Researcher: The target is an SCP2 domain-containing protein from Gammaproteobacteria.

Target sequence: MKFWFLLLILGWRMRWLANHNDAFKEKLEEKDTVLQFRTESAKVARYYIIRDQKVKPCAGLHPKPNMCMSFKDAEYAYRTIMNASKDKMAFMKGMGSKEIVVTGEAQEMMWFMSLIKFFPPKKKKK

Starting minibinder: FSEMLKKIGLALALALYVYNVNRVKAEGATKESAEILQGMHNITREAAEDQGDKDALEILESQQ

Predicted starting complex, target first:
């Protein structure tokens, strides 16, 4: 339930940024890629098609995503994401036990990481 | 929604960074993989600093 909502707002934010933020749109230049987030059972699954400098959020599983992050279940995913900084070993333990599984090319992952600075709303300037 | 977006972004950056540190440790570093890891570290540090998240910064330093 709550993990589903996180993926929903993530998709909404990226779509909005692609339409309204020139710096974010520039990061999408020449990208044609699919980002998949899911639970192991696919009870929660959303993917994001990034093409032509736009982001299209979709429900479900894409047959051939370029990057995929999978969590054991929705409750685990939500708890892990919302407490990421507070449990220093959470990702290492989750990846070691295969409760978190990641696939994709390292360059693609770094590119996606370059987008995260845009996710928070900008603060007002004086 | 502002706090959720901050947490999602930083959590995903930390996850991808930790994953790639573990991959490089297991497979051995190349010049290219070391440069990618440094880029990932810099991106994640900048995000943690912008959010004032000292716990995230501590995680990053522990991986060096």
């Amino acid at each position: 339930m709550k993990f589903w909502f996180l993926l929903l707002i993530l998709g909404w934010r990226m779509r909005w940024l692609a339409n309204h933020n020139d710096a974010f749109k520039e990061k999408l230049e020449e990208k044609d890629t699919v980002l998949q987030f899911r639970t192991e059972s696919a009870k929660v699954a959303r993917y994001y098609i990034i093409r032509d400098q736009k982001v299209k959020p979709c429900a479900g599983l894409h047959p051939k995503p370029n990057m995929c992050m999978s969590f054991k279940d929705a409750e685990y995913a939500y708890r892990t994401i919302m407490n990421a900084s507070k449990d220093k070993m959470a990702f290492m333990k989750g990846m070691g036990s295969k409760e978190i599984v990641v696939t994709g090319e390292a360059q693609e992952m770094m590119w996606f990481m370059s987008l995260i600075k845009f996710f928070p709303p900008k603060k007002k300037k004086k | 929604f502002s706090e959720m977006l901050k947490k999602i972004g930083l959590a995903l950056a930390l996850a991808l960074y930790v994953y790639n540190v573990n991959r490089v440790k297991a497979e051995g570093a190349t010049k290219e993989s070391a440069e990618i890891l440094q880029g990932m570290h810099n991106i994640t540090r900048e995000a943690a600093e912008d959010q004032g998240d000292k716990d995230a910064l501590e995680i990053l330093e522990s991986q060096q």

Modeller: All structures and binding changes here are computed predictions, not observations.

Researcher: True or false: L14W with Y19W would boost the binder's predicted affinity.

Modeller: False; it falls sharply. In the binder's first helix, Trp14 keeps target Phe91 but trades Ala84 for Lys88, while Trp19 adds target Ala106. Binder Leu16 loses target Met67 and Met69. The bulky rings may unsettle the helix, though neither can be blamed alone.

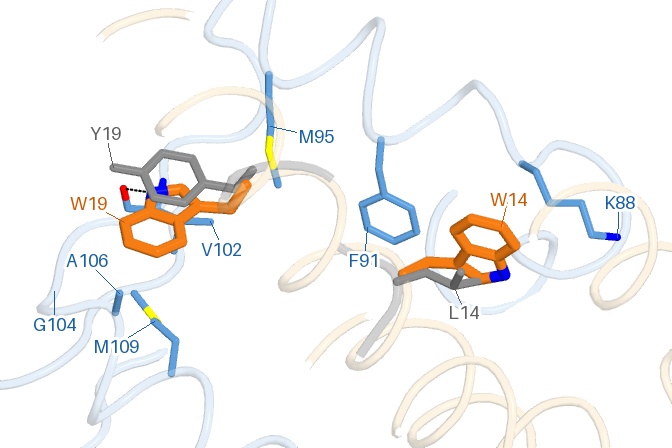
L14W and Y19W near target Phe91, Met95 and Met109, with old side chains gray, new ones orange and target residues blue. The close-ups each come from a single predicted structure, whose polar contacts are dashed; some don't hold up in repeat predictions, and the text doesn't count them.

Researcher: Is the binder predicted to be worse after L12I and L14V than the reference, still our starting design?

Modeller: Yes, it binds worse in the model. Ile12 loses target Met69, Val14 loses target Ala84, and binder Tyr19 and Arg23 lose hydrogen bonds to the target's backbone. Both new residues branch near the main chain, which may suit this helix less than leucine does.

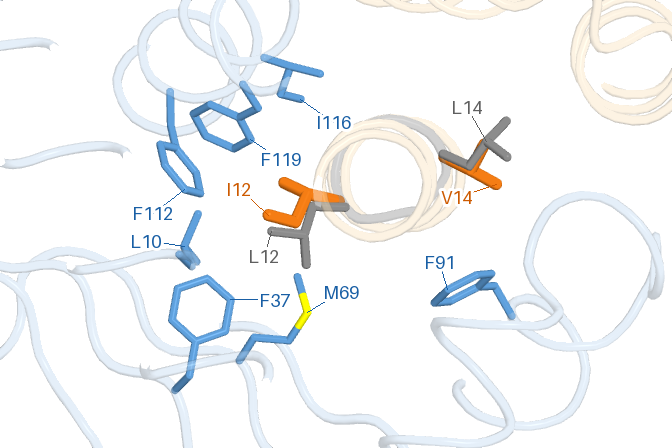
L12I and L14V near target Phe37, Met69, Phe91 and Phe112.

Researcher: So if I introduce A13L and Q63I, does predicted binding go down?

Modeller: No, it goes up, and this becomes the reference. Ala13 only grazed target Met113 and Ile116; Leu13 rests against both. Position 63, in the third helix, remains marginal to target Met92. Better hydrophobic packing at 13 is the likelier cause, though this step doesn't separate the swaps.

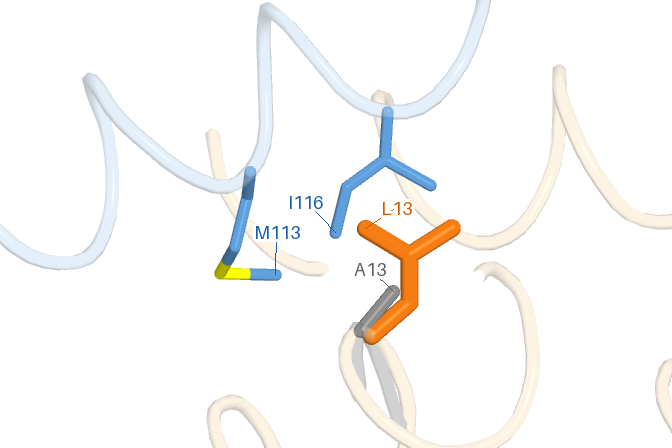
A13L beside target Met113 and Ile116.

Researcher: True or false: A11L would raise predicted affinity.

Modeller: False; it drops steeply. Ala11, in the first helix, touched target Ile81. Leucine also reaches Phe71, Thr80, Ala84 and Phe91, while binder Tyr19 loses target Met95. Despite the added contacts, this spot may be too tight for leucine.

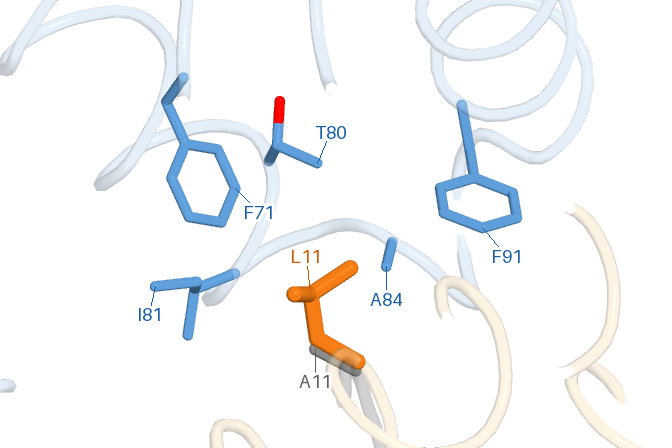
A11L among target Phe71, Thr80, Ile81, Ala84 and Phe91.

Researcher: Is predicted binding worse after R23L than in the reference?

Modeller: No, it is about the same. Arg23, late in the first helix, hydrogen-bonds to the backbone of target Gly104, whereas leucine finds no lasting contact. That bond seems dispensable, but the reference stays.

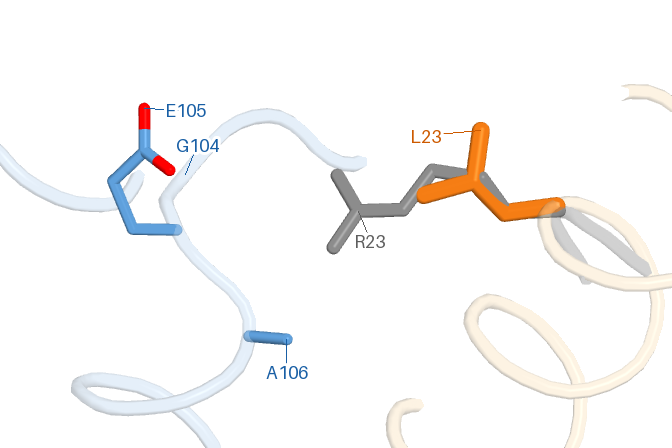
R23L near target Gly104, Glu105 and Ala106.

Researcher: If I introduce G9D and M40K, does predicted binding go down?

Modeller: Yes, drastically, and the model can no longer place the binder reliably. Gly9 skimmed target Ile116 and Phe119, and Met40, in the second helix, lay against target Ala106, Met109, Met110 and Met113. Both swaps bring charge to oily surfaces, so either could be responsible.

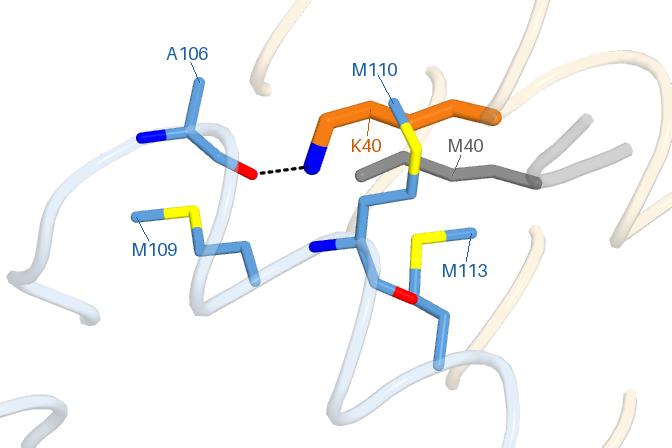
M40K with target Ala106, Met109, Met110 and Met113.

Researcher: True or false: K6S would improve predicted affinity.

Modeller: False; it goes down. Lys6, early in the first helix, leans on target Pro120, which serine hardly reaches. The long carbon stem of lysine probably supplies useful packing.

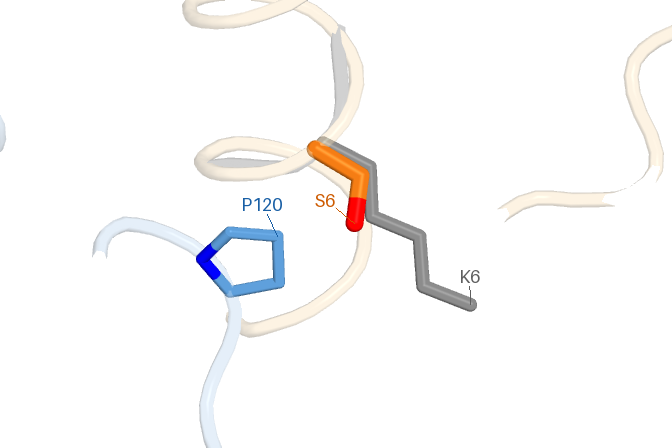
K6S beside target Pro120.

Researcher: Does L13P make a worse predicted binder than the reference?

Modeller: Yes, it does. Proline still meets target Met113 and Ile116, but binder Leu12 loses Ile116. Proline lacks the backbone hydrogen that a helix needs, so distortion is a plausible cause.

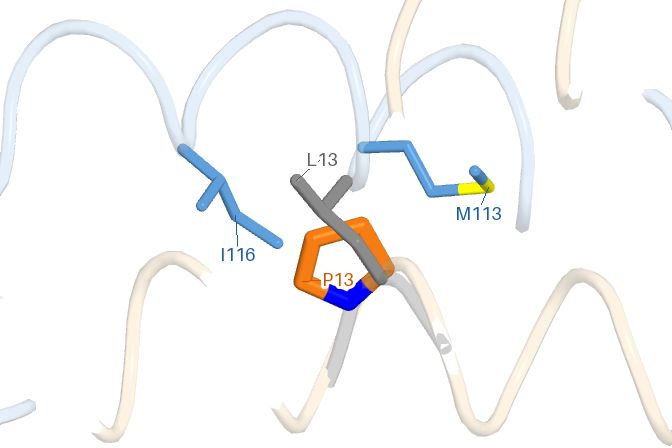
L13P against target Met113 and Ile116.

Researcher: And if I introduce V18P, does predicted binding fall?

Modeller: Yes, a long way. Val18 touches target Phe91, Met92 and Met95, while proline keeps only Met92. It sheds hydrophobic contact and probably strains the first helix too.

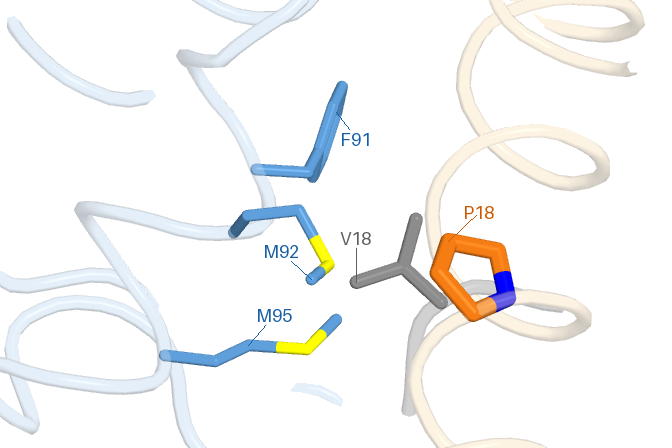
V18P near target Phe91, Met92 and Met95.

Researcher: True or false: L16E with Y19M would boost predicted affinity.

Modeller: False; it plunges, leaving no trustworthy binding position. Leu16 nestled among target Met69, Met109, Phe112 and Met113, and Tyr19 against target Met95, Val102 and Met109. Burying glutamate's charge is the obvious suspect, but losing the aromatic ring may also matter.

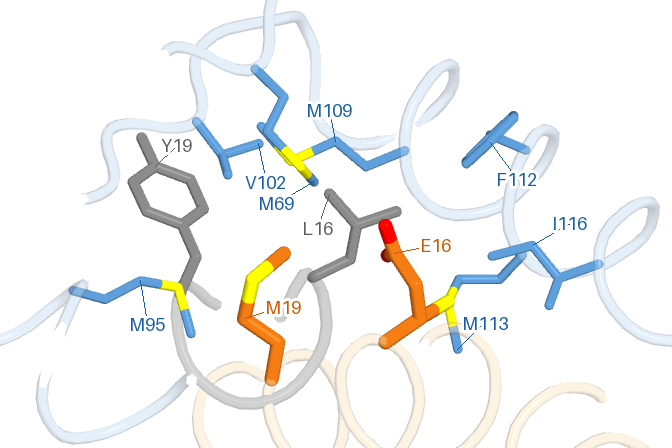
L16E and Y19M among target Met69, Met95, Val102, Met109, Phe112 and Met113.

Researcher: Is the binder expected to be worse after D55V than the reference?

Modeller: Yes, predicted binding weakens. Both residues touch target Ser85 from the third helix, but binder Lys7 now sits near the like-charged target Lys86. Aspartate's negative charge may help offset this lysine-rich region.

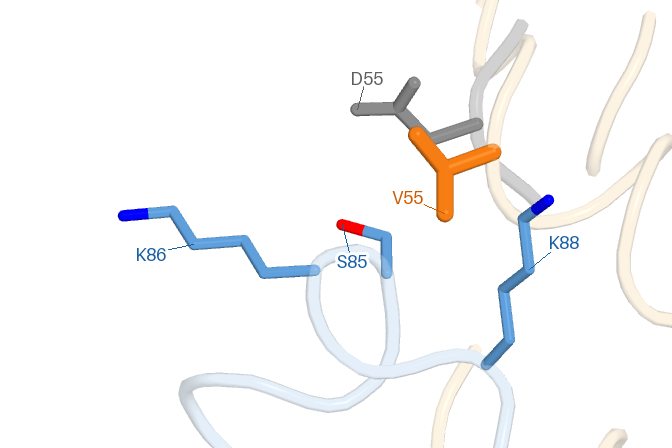
D55V near target Ser85, Lys86 and Lys88.

Researcher: So if I introduce I43F, does predicted binding go down?

Modeller: No, it holds steady. Phenylalanine keeps isoleucine's contacts with target Met113 and Ser114 and adds Met110. This second-helix position seems to tolerate a ring without benefiting, so we keep isoleucine.

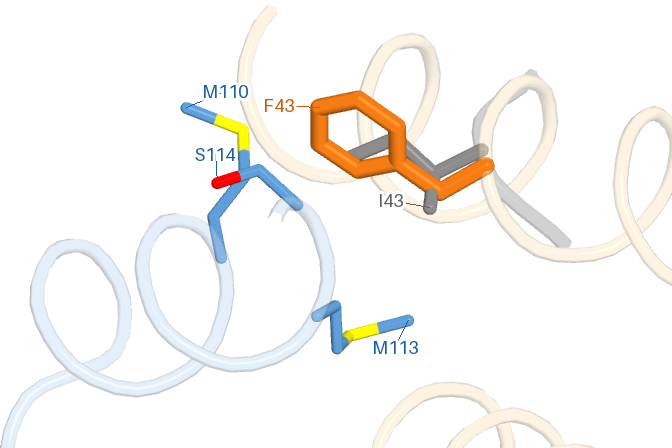
I43F beside target Met110, Met113 and Ser114.

Researcher: True or false: S2D with A56L would raise predicted affinity.

Modeller: False; it declines. Asp2 touches target Pro121 as serine did. Ala56, in the third helix, only brushed target Ser85, and Leu56 reaches target Lys88. Meanwhile, binder Lys6 loses target Pro120 and binder Leu12 loses target Ile116. Those losses may explain the decline, without singling out either swap.

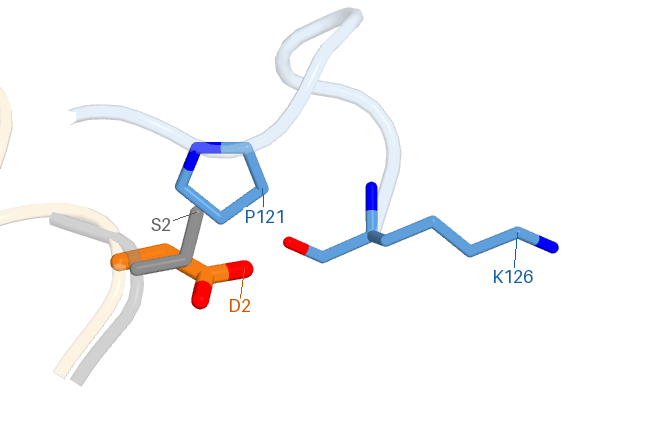
S2D near target Pro121 and Lys126.

Researcher: Is the binder predicted to be worse after A11S than the reference?

Modeller: No, it binds better in the model and becomes the reference. Where alanine touched target Ile81, serine meets Ala84 and Lys88 and hydrogen-bonds to the backbone of Lys88 and Phe91, apparently with a shift in how the binder sits. Taken with A11L, this suggests that the site prefers a small side chain able to pair with backbone groups.

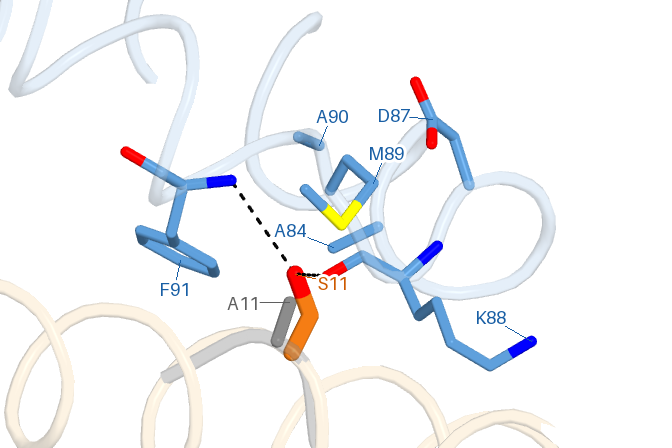
A11S near target Ala84, Lys88 and Phe91, with the old binder laid onto the new pose.

Researcher: If I introduce F1M, does predicted binding drop?

Modeller: No, it rises, giving a new reference. Neither residue at the binder's N-terminus holds a persistent target contact in this arrangement, so the contacts don't explain the gain.

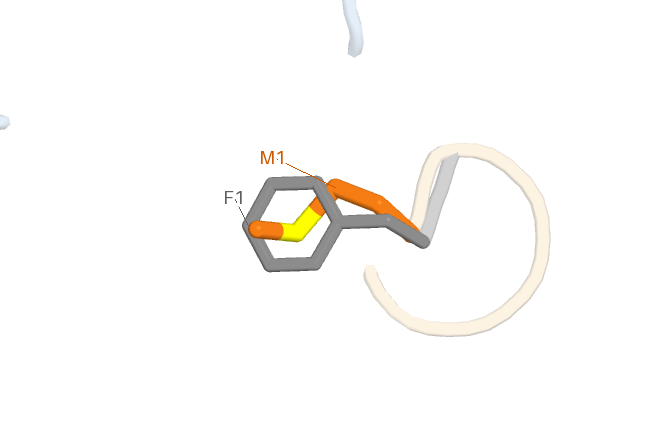
F1M, with no target residue close enough to be drawn.

Researcher: True or false: L5Q with K6R would boost predicted affinity.

Modeller: False; it stays level, and the reference stands. Both first-helix positions keep target Pro120. Arg6 adds contact with target Lys123, still a like charge, and hydrogen-bonds to the backbone of target Pro121, while binder Ser2 loses its bond there. These changes may cancel out.

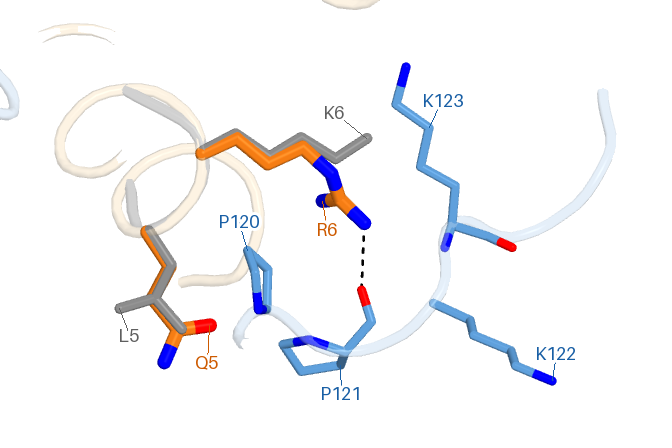
L5Q and K6R near target Pro120, Pro121 and Lys123.

Researcher: Which design comes out best overall?

Modeller: The one carrying A13L, Q63I, A11S and F1M, predicted to bind far better than the start.

Final sequence: MSEMLKKIGLSLLLALYVYNVNRVKAEGATKESAEILQGMHNITREAAEDQGDKDALEILESIQ

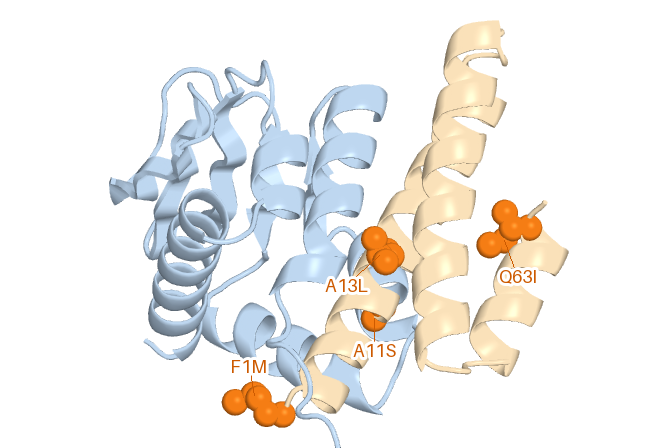
The final complex, target pale blue and binder pale orange, with side chains that differ from the start as orange spheres.

Researcher: What does this target want from a binder?

Modeller: The predictions favor hydrophobic side chains over its methionine-rich surface. The binder's first helix supplies Leu12, Leu13 and Leu16 around target Phe112, Met113 and Ile116, with Ala15, Val18 and Tyr19 along target Phe91, Met92 and Met95. From the second helix, binder Ile36, Met40 and Ile43 cover the stretch from target Ala106 to Ser114.

They also favor a small hydrogen-bonding residue at binder position 11, a long side chain at 6 beside target Pro120, and aspartate at 55. Binder Asp53 forms a salt bridge with target Lys88, though no swap tests it. Positions 23 and 43 allow some variation.

They argue against bulk at 11, proline within the first helix and, judging from paired swaps, charges facing the oily surface or replacing Leu14 and its neighbours with bulkier or beta-branched residues. Extra contacts alone don't ensure better predicted binding.